Designing a minibinder against the methyltransferase RsmD

The target is 16S rRNA (guanine(966)-N(2))-methyltransferase RsmD from Marinococcus.

Target sequence: MRVIAGELKGRRLKAVPGHGTRPTSDKVKEALFHKLGPFFSEEETVLDLFAGTGNLGIEALSRGCSSAVFVDKAQNAVKTVRTNIDAFALGARTEVYRSEASKALDRLAARGRQFDLIFFDPPYAEEKAEQLVGKILDCSMLKEEGILVWEHAAAKSAAFDERLSIFAEKNYGDTTLTILQLKGGAKNGE

Starting binder: MDEFEALLSDANEFESIRIAHLAKRLGKMSKEERIRILENLLYYFGDDPEIRARIERALEEVRQ

The two are predicted to dock like this:
Amino acid sequence: MRVIAGELKGRRLKAVPGHGTRPTSDKVKEALFHKLGPFFSEEETVLDLFAGTGNLGIEALSRGCSSAVFVDKAQNAVKTVRTNIDAFALGARTEVYRSEASKALDRLAARGRQFDLIFFDPPYAEEKAEQLVGKILDCSMLKEEGILVWEHAAAKSAAFDERLSIFAEKNYGDTTLTILQLKGGAKNGE
Amino acid sequence: MDEFEALLSDANEFESIRIAHLAKRLGKMSKEERIRILENLLYYFGDDPEIRARIERALEEVRQ
């Protein structure tokens, strides 16, 4: 897989060894970032909460986001993200944590961290994933004009958190990418 | 309405969240911010000759 656009256009990302990660196609990533951006400003920040290779967070950095936080529980994923960050000289713009997602969110919330863009691809059952989204919103981690990108099974049946509205949804086989924003007038953590 | 504002008033042509958000903030942008936005639009959409021509006119106008 490659960085599609921006300052790192054409650079190759190393894959996670032995990990069952299914790579997002270049066309899917291009369509996603066309909807999101297609470019970002120097003040915009990213959380890649189940980072894997860092594919989406690195693309956002390439397209102008100032900084990104990468979280993954798996050691091989964290090593891979760090390898890609080093290869692209992104160290000054990135933080990488090997952590369970809920604990990482608690630490980020304690530091008052907020994000313009959150990539959310949990390997969890629907109920636990919904609890993590609830935590993100309760702790005001998604900025008022921020975007949450949730990758989930196409068969997902439960409604999204009532504080969120769907901007766009795209199906790719048995997987769906849902782009979510805070509802007008909605406030985090109420 | 100047060329920059006219271009962003047609934000639906771009079908992008951030561009739609920019259209809502037109009156608060500095000259330098407008130039940066137009340069990014040229990079991402400049393959379309009609859109490129509009962006280039807007750049010329803003730089005056």
């Amino acid at each position: 897989m490659r960085v599609i656009a921006g300052e790192l256009k054409g650079r190759r990302l190393k894959a996670v060894p032995g990990h069952g990660t299914r790579p997002t196609s270049d066309k899917v990533k291009e369509a996603l970032f066309h909807k999101l951006g297609p470019f970002f400003s120097e003040e915009e920040t990213v959380l890649d909460l189940f980072a894997g290779t860092g594919n989406l967070g690195i693309e956002a950095l390439s397209r102008g986001c100032s900084s990104a936080v990468f979280v993954d529980k798996a050691q091989n994923a964290v090593k891979t993200v760090r390898t890609n960050i080093d290869a692209f000289a992104l160290g000054a713009r990135t933080e990488v944590y090997r952590s369970e997602a809920s604990k990482a969110l608690d630490r980020l919330a304690a530091r008052g961290r907020q994000f313009d863009l959150i990539f959310f691809d949990p390997p969890y059952a629907e109920e636990k994933a919904e609890q993590l989204v609830g935590k993100i919103l309760d702790c005001s981690m998604l900025k008022e004009e921020g975007i949450l990108v949730w990758e989930h099974a196409a068969a997902k049946s439960a409604a999204f958190d009532e504080r969120l509205s769907i901007f766009a949804e795209k199906n790719y086989g048995d997987t769906t990418l849902t782009i979510l924003q805070l509802k007008g007038g909605a406030k985090n953590g109420e | 309405m100047d060329e920059f504002e006219a271009l962003l008033s047609d934000a639906n042509e771009f079908e992008s969240i951030r561009i739609a958000h920019l259209a809502k903030r037109l009156g608060k942008m500095s000259k330098e911010e407008r130039i940066r936005i137009l340069e990014n639009l040229l990079y991402y959409f400049g393959d379309d000759p009609e859109i490129r021509a509009r962006i280039e006119r807007a750049l010329e106008e803003v730089r005056q």

All structures and binding outcomes here are computed predictions, and none comes from an experiment.

1. With His21→Arg in the binder's second helix, computed binding goes up. Histidine hydrogen-bonds to target Gln181, whereas arginine lies against target Glu145 and bonds to its backbone. A long, positive side chain plausibly suits this acidic loop. This design becomes the current lead.

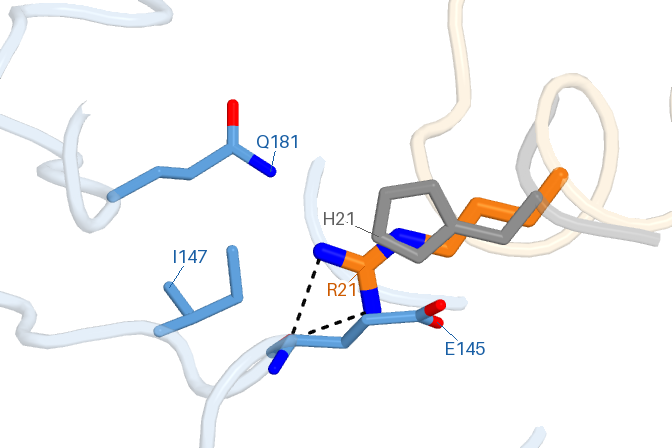
His21→Arg near target Glu145 and Gln181, with the old side chain in gray, the new one in orange and target residues in blue. Each close-up shows one of several predicted models, with close polar atoms joined by dashes; the text counts only contacts that most of the models share.

2. Arg18→Phe, in the same helix, comes out behind in the prediction. Arginine rests on target Gly37 and Phe40 and forms a salt bridge with Glu44. The variant has no reliable bound model, but losing that charge pair may be the cost.

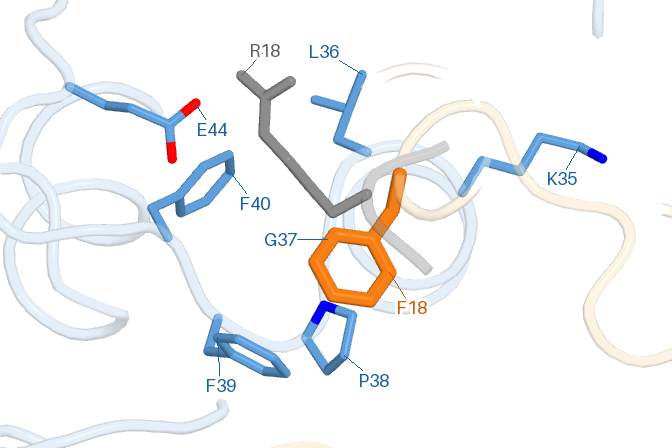
Arg18→Phe beside target Gly37, Phe40 and Glu44.

3. Glu15→Tyr, Tyr43→Phe and Tyr44→Trp together send computed binding sharply down. In the lead's third helix, Tyr43 hydrogen-bonds to the backbone of target Gly6 and Tyr44 sits on target Pro38 and Phe39, while Glu15, in a loop, makes little contact. A missing hydroxyl or an oversized ring could be responsible, though the variant cannot be placed with confidence.

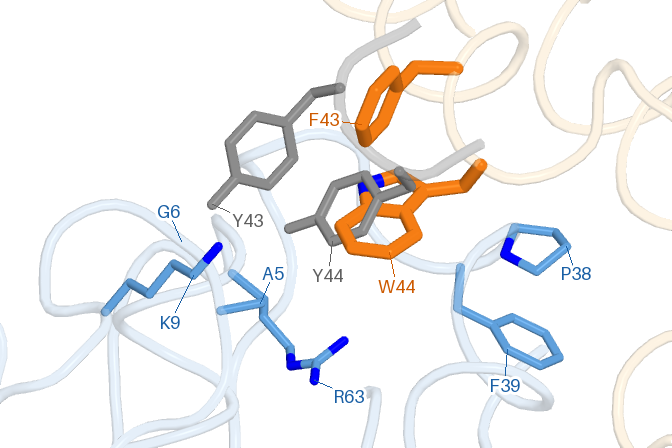
Tyr44→Trp and Tyr43→Phe near target Gly6, Pro38 and Phe39.

4. The design with Leu22→Gly, Ile37→Met, Phe45→Glu and Pro49→Glu falls far behind in the prediction. Of the old residues, only Phe45 makes substantial contact, against target His34 and Pro38. No dependable complex emerges. A charge on that packing surface is one likely problem, and glycine may also loosen the binder's second helix.

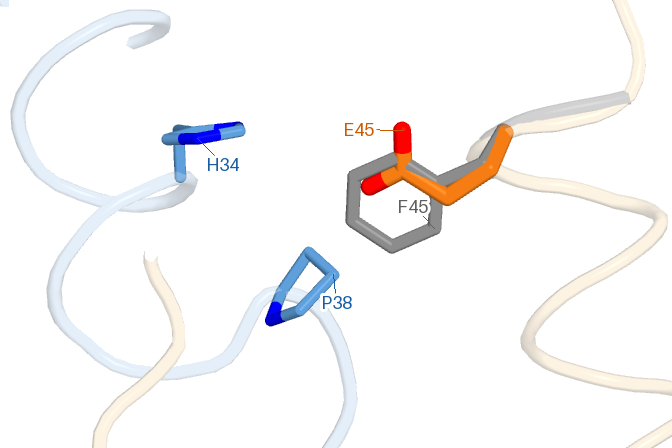
Phe45→Glu, laid onto the earlier design's pose, by target His34 and Pro38.

5. Combining Arg18→Phe, Leu26→His and Arg36→Tyr raises computed binding. Phe18 gives up the salt bridge but lies along the target loop from Gly37 to Ser41, its backbone bonded to that of target Leu36. Where Arg36 only grazed target Phe40, Tyr36 covers Phe39 through Glu42 and hydrogen-bonds to the Phe40 backbone. Binder position 26 makes no lasting contact. Since Phe18 alone loses ground, it seems to need a partner, probably Tyr36 on the same target loop. All three changes are kept.

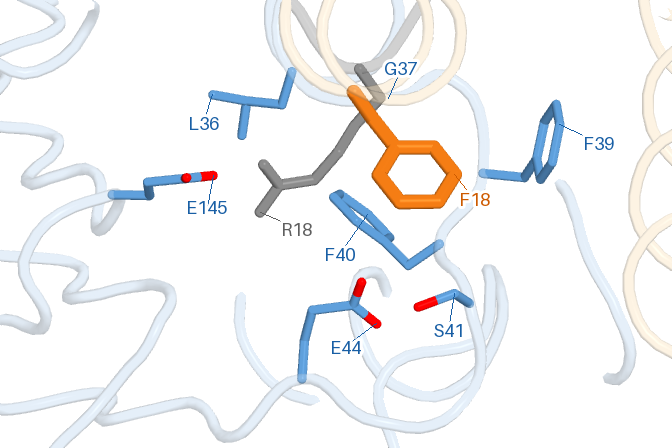
Arg18→Phe with target Leu36, Gly37, Phe39, Phe40 and Ser41.

6. Computed binding goes down with Ser9→Glu, Glu15→Tyr and Ser16→Asn. Tyr15 gains a hydrogen bond from its backbone to target Lys35. Asn16 keeps serine's bond to target His34 and adds contact with Pro38, while binder position 9 stays out of the interface. These contacts do not explain the decline.

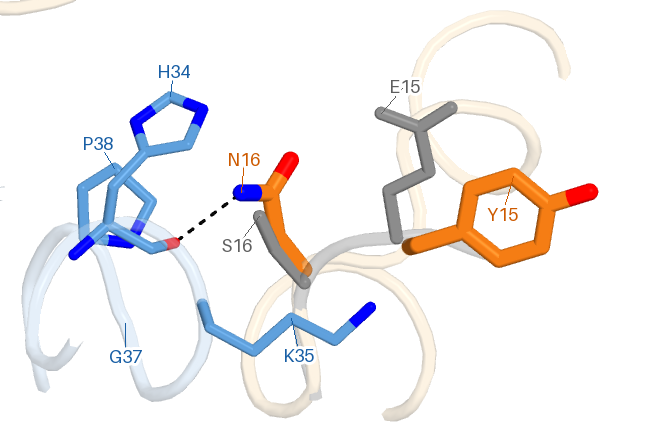
Ser16→Asn and Glu15→Tyr near target His34, Lys35 and Pro38.

7. Ile17→Glu, Tyr36→Leu, Tyr43→Thr and Tyr44→Ile leave the design far behind in the prediction. In the current lead, Ile17 rests on target Ile147 and Phe167, a hydrophobic patch on the strands that should disfavor a carboxylate. Three tyrosines that touch target loops also disappear, and with no trustworthy model the loss cannot be apportioned.

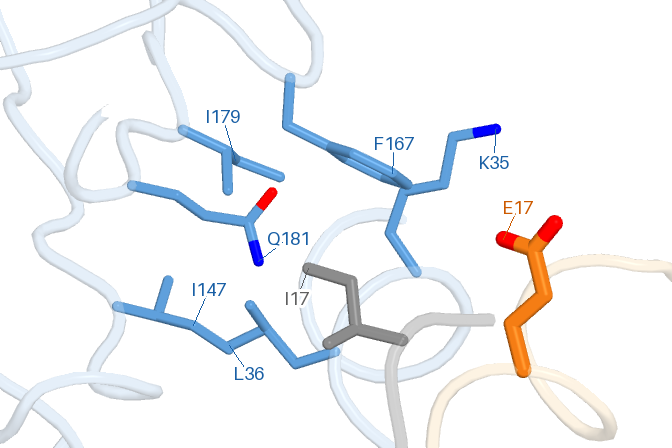
Ile17→Glu, placed on the earlier design's pose, near target Ile147 and Phe167.

8. With Ile17→Val, Phe18→Tyr, Arg21→Tyr and Leu41→Phe, computed binding drops. Val17 and Phe41 keep their predecessors' partners, and Tyr18 even adds hydrogen bonds to target Ser41. Tyr21 still touches target Glu145 but lacks arginine's hydrogen bond and salt bridge. Valine may fill the hydrophobic patch less well, though no single change is isolated.

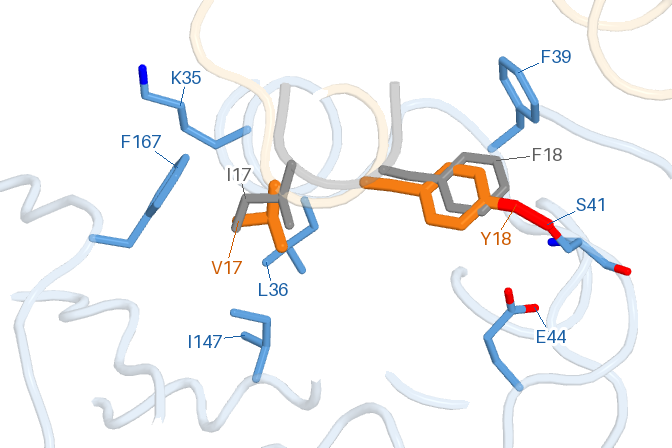
Phe18→Tyr and Ile17→Val with target Ser41, Ile147 and Phe167.

9. Arg21→Lys leaves computed binding about level. Lysine lies against target Glu145 without arginine's hydrogen bond or salt bridge, so those bonds may matter less than having a long, positive side chain here. The current lead keeps arginine.

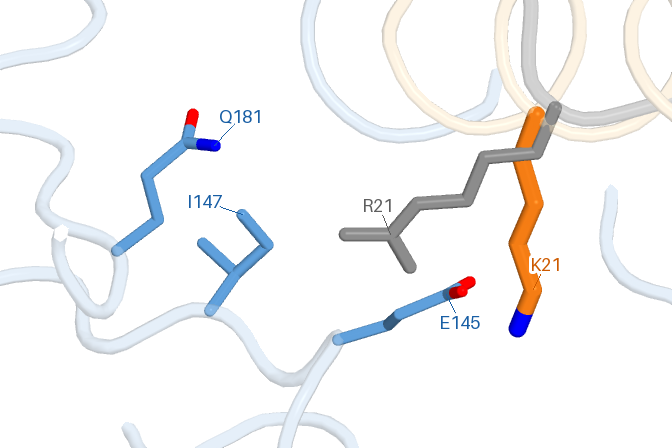
Arg21→Lys beside target Glu145, Ile147 and Gln181.

10. Ile17→Leu comes out behind in the prediction. Leucine preserves the backbone bond to target Lys35 and the packing on Ile147 and Phe167, and also reaches target Leu36. The contacts show no obvious loss, so the difference may lie in how the branched side chain fits.

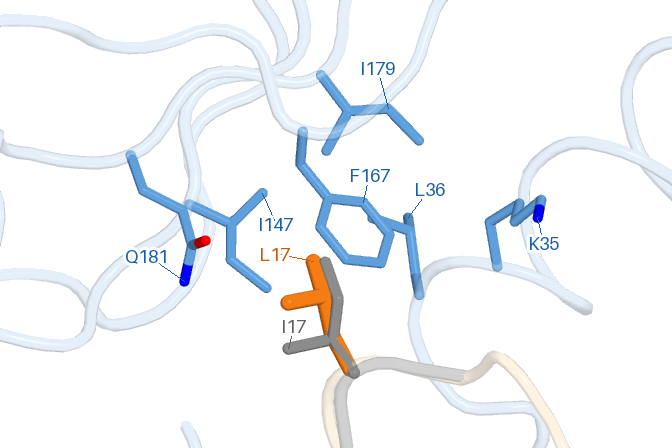
Ile17→Leu among target Leu36, Ile147 and Phe167.

11. Computed binding falls steeply with Phe18→Met, Arg21→Lys and Tyr44→Lys. The bound arrangement is now uncertain. Lys21 is tolerated alone, which points toward the removal of Phe18 and Tyr44, two rings that press on the target loop around Phe39.

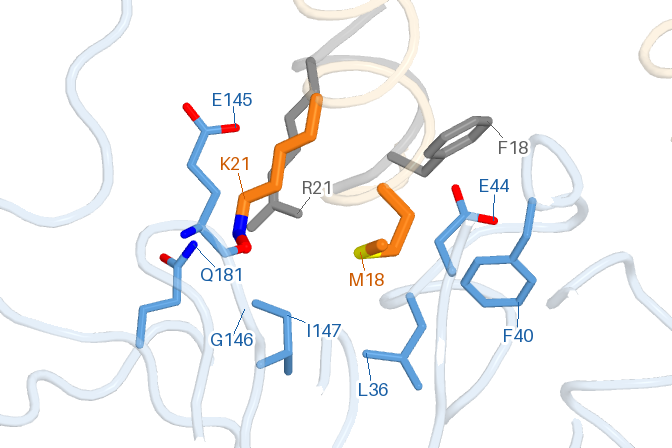
Phe18→Met and Arg21→Lys near target Phe40, Glu44 and Glu145.

12. Glu15→Asp, Lys24→Arg and Glu33→Tyr put the design ahead in the prediction. Asp15 and Arg24 turn marginal contacts into salt bridges with target Lys35 and Glu145, respectively. Tyr33 leans on target Ser41 and removes a negative charge that sat near target Glu43. Better charge matching is a reasonable reading of the set, and all three join the current lead.

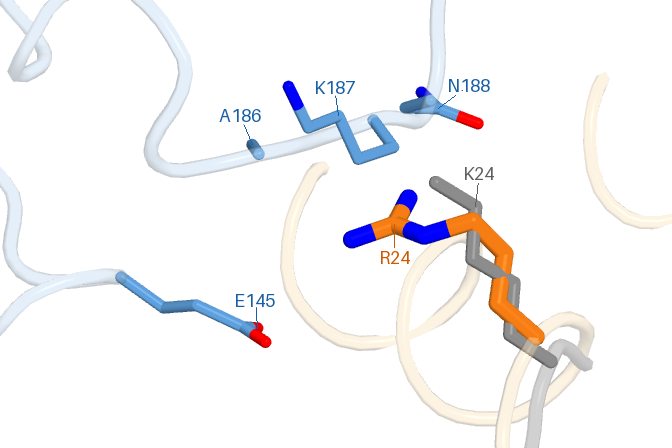
Lys24→Arg by target Glu145, Ala186 and Asn188.

13. Phe14→Met, Phe18→Leu, Arg21→Ala and Asn40→Gln bring a large drop in computed binding. In the lead, the original residues meet target His34, the Gly37 to Ser41 loop, Glu145 and Phe39, in that order. The variant finds no convincing placement, perhaps because leucine covers less of the loop and alanine is too short to reach Glu145.

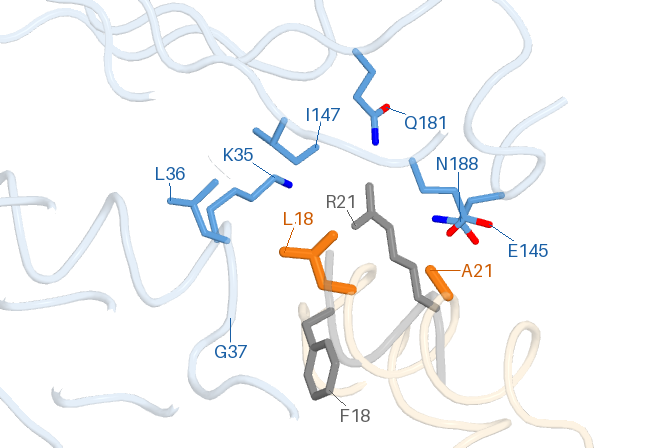
Phe18→Leu and Arg21→Ala, overlaid on the earlier design's pose, near target Leu36, Gly37 and Glu145.

14. A design carrying Ser16→Tyr, Phe18→Arg and Tyr36→Glu comes out far behind in the prediction. Both rings lying on target Phe39 and Phe40 are replaced, as is the small serine bonded to target His34. Glu36 might also be repelled by target Glu42, but there is no reliable structure to check.

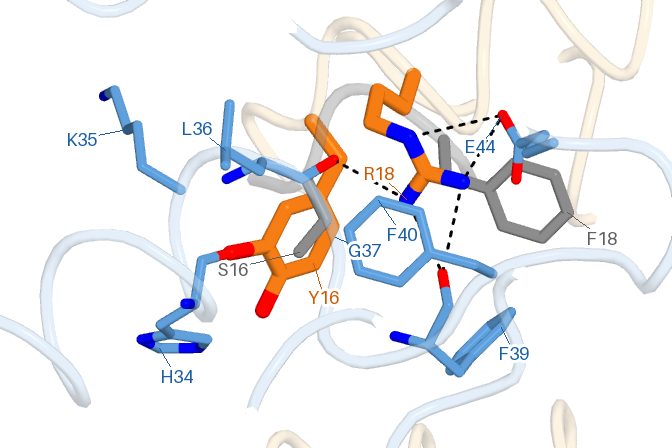
Phe18→Arg and Ser16→Tyr with target His34, Phe39 and Phe40.

15. Asn40→Ser, in the third helix, lowers computed binding. Both residues touch target Phe39, so the contacts leave the result unexplained. The shorter serine may simply cover less of the ring.

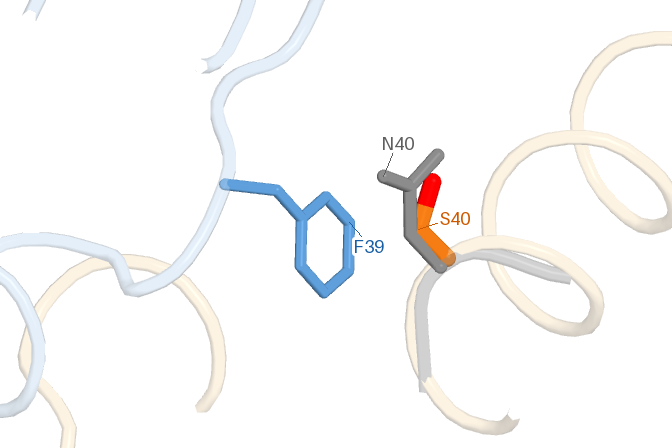
Asn40→Ser next to target Phe39.

16. With Glu13→Leu, Ile17→Trp, Leu22→Gln and Phe45→Tyr, computed binding goes up. Trp17 retains isoleucine's contacts, extends to target Phe40, Leu117 and Gly146, and hydrogen-bonds to the Glu145 backbone. Tyr45 stays on target His34 and Pro38, and binder positions 13 and 22 have no steady partner. Nearby, Arg21 gains a salt bridge to target Asp116, and Ser16 shifts its bond from target His34 to Gly37. Fuller occupation of the hydrophobic patch is the likeliest explanation, although tryptophan is not tested alone. All four changes carry forward.

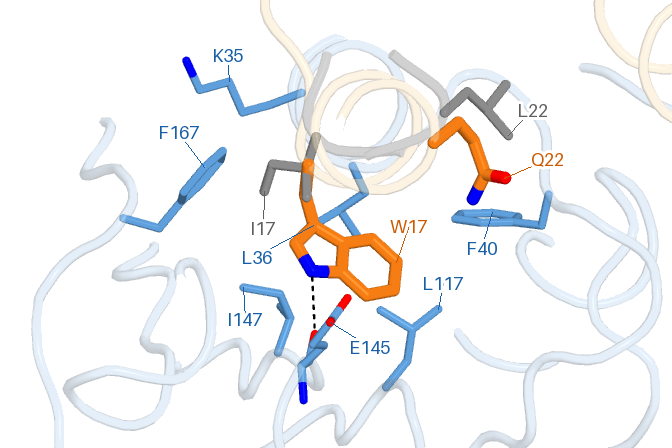
Ile17→Trp and Leu22→Gln with target Phe40, Leu117, Glu145, Ile147 and Phe167.

17. Asp10→Asn, His26→Ser and Asn40→Asp come out behind in the prediction. Only position 40 contacts the target, at Phe39 in both forms. Binder Tyr36 loses its contact with that ring, Arg21 switches its salt bridge from target Glu145 to Glu44, and binder Arg25 picks up Glu145. An added negative charge near the acidic target loop may be unhelpful.

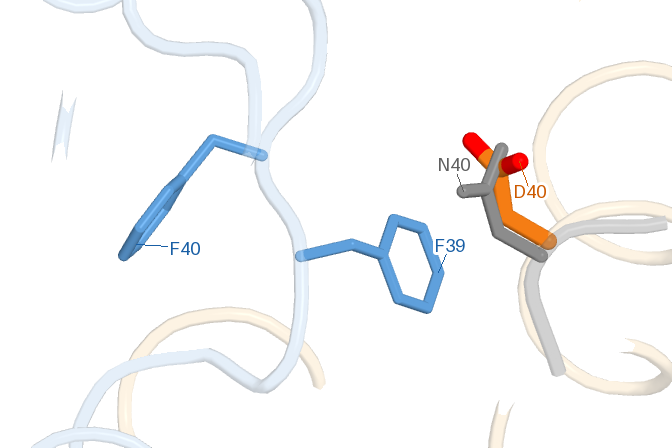
Asn40→Asp near target Phe39 and Phe40.

18. After Ile19→Leu in the second helix, computed binding is essentially unchanged. Isoleucine only brushes target Gly37 and Pro38, while leucine rests on target Phe39. The new contact brings no evident benefit, and isoleucine stays.

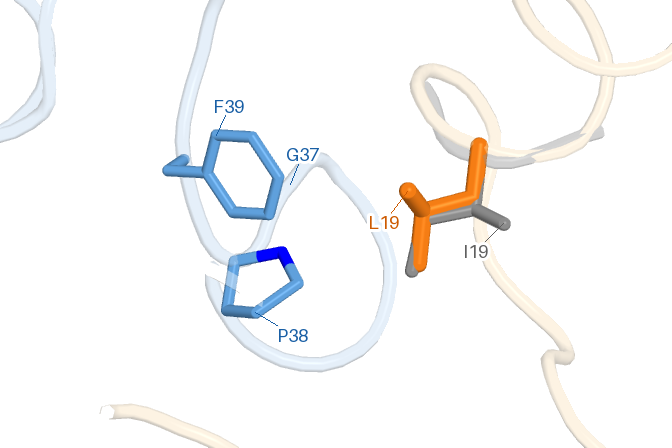
Ile19→Leu alongside target Gly37, Pro38 and Phe39.

The best overall is design 16, which also carries the changes from designs 1, 5 and 12. It comes out far ahead of the start in the prediction, with a confidently modelled interface.

Final binder: MDEFEALLSDANLFDSWFIARQARRHGKMSKEYRIYILENLLYYYGDDPEIRARIERALEEVRQ

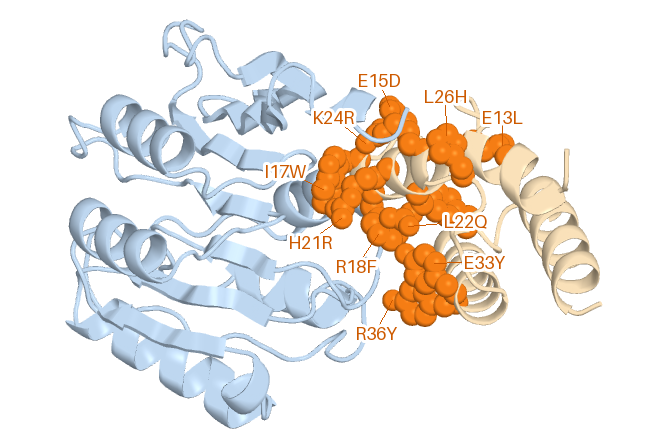
The final complex, with the target in pale blue, the binder in pale orange and side chains that differ from the start as orange spheres.

The predictions favor a binder that covers the target loop from Gly37 to Glu42 with aromatic rings. Binder Phe18, Tyr33, Tyr36, Tyr44 and Tyr45 do this, with Ile37, Asn40 and Leu41 completing the packing around target Phe39. At binder position 17 they favor a large hydrophobic residue, tryptophan in the best design, against target Leu117, Ile147 and Phe167. The backbones of binder residues 17 and 18 pair with target Lys35 and Leu36. Around this core, long positive side chains at 21 and 24 suit target Asp116 and Glu145, and aspartate at 15 suits target Lys35.

The predictions argue against replacing binder Tyr36 or Tyr44, removing the ring at 18 once Tyr36 is present, or putting glutamate at 17 or 45, although each of those large losses involves several changes. Even Ile17→Leu and Asn40→Ser lower computed binding on their own, so keeping the same contacts is not enough. Phe18 is favored only in combination, which makes it worth judging residues that share a target loop together.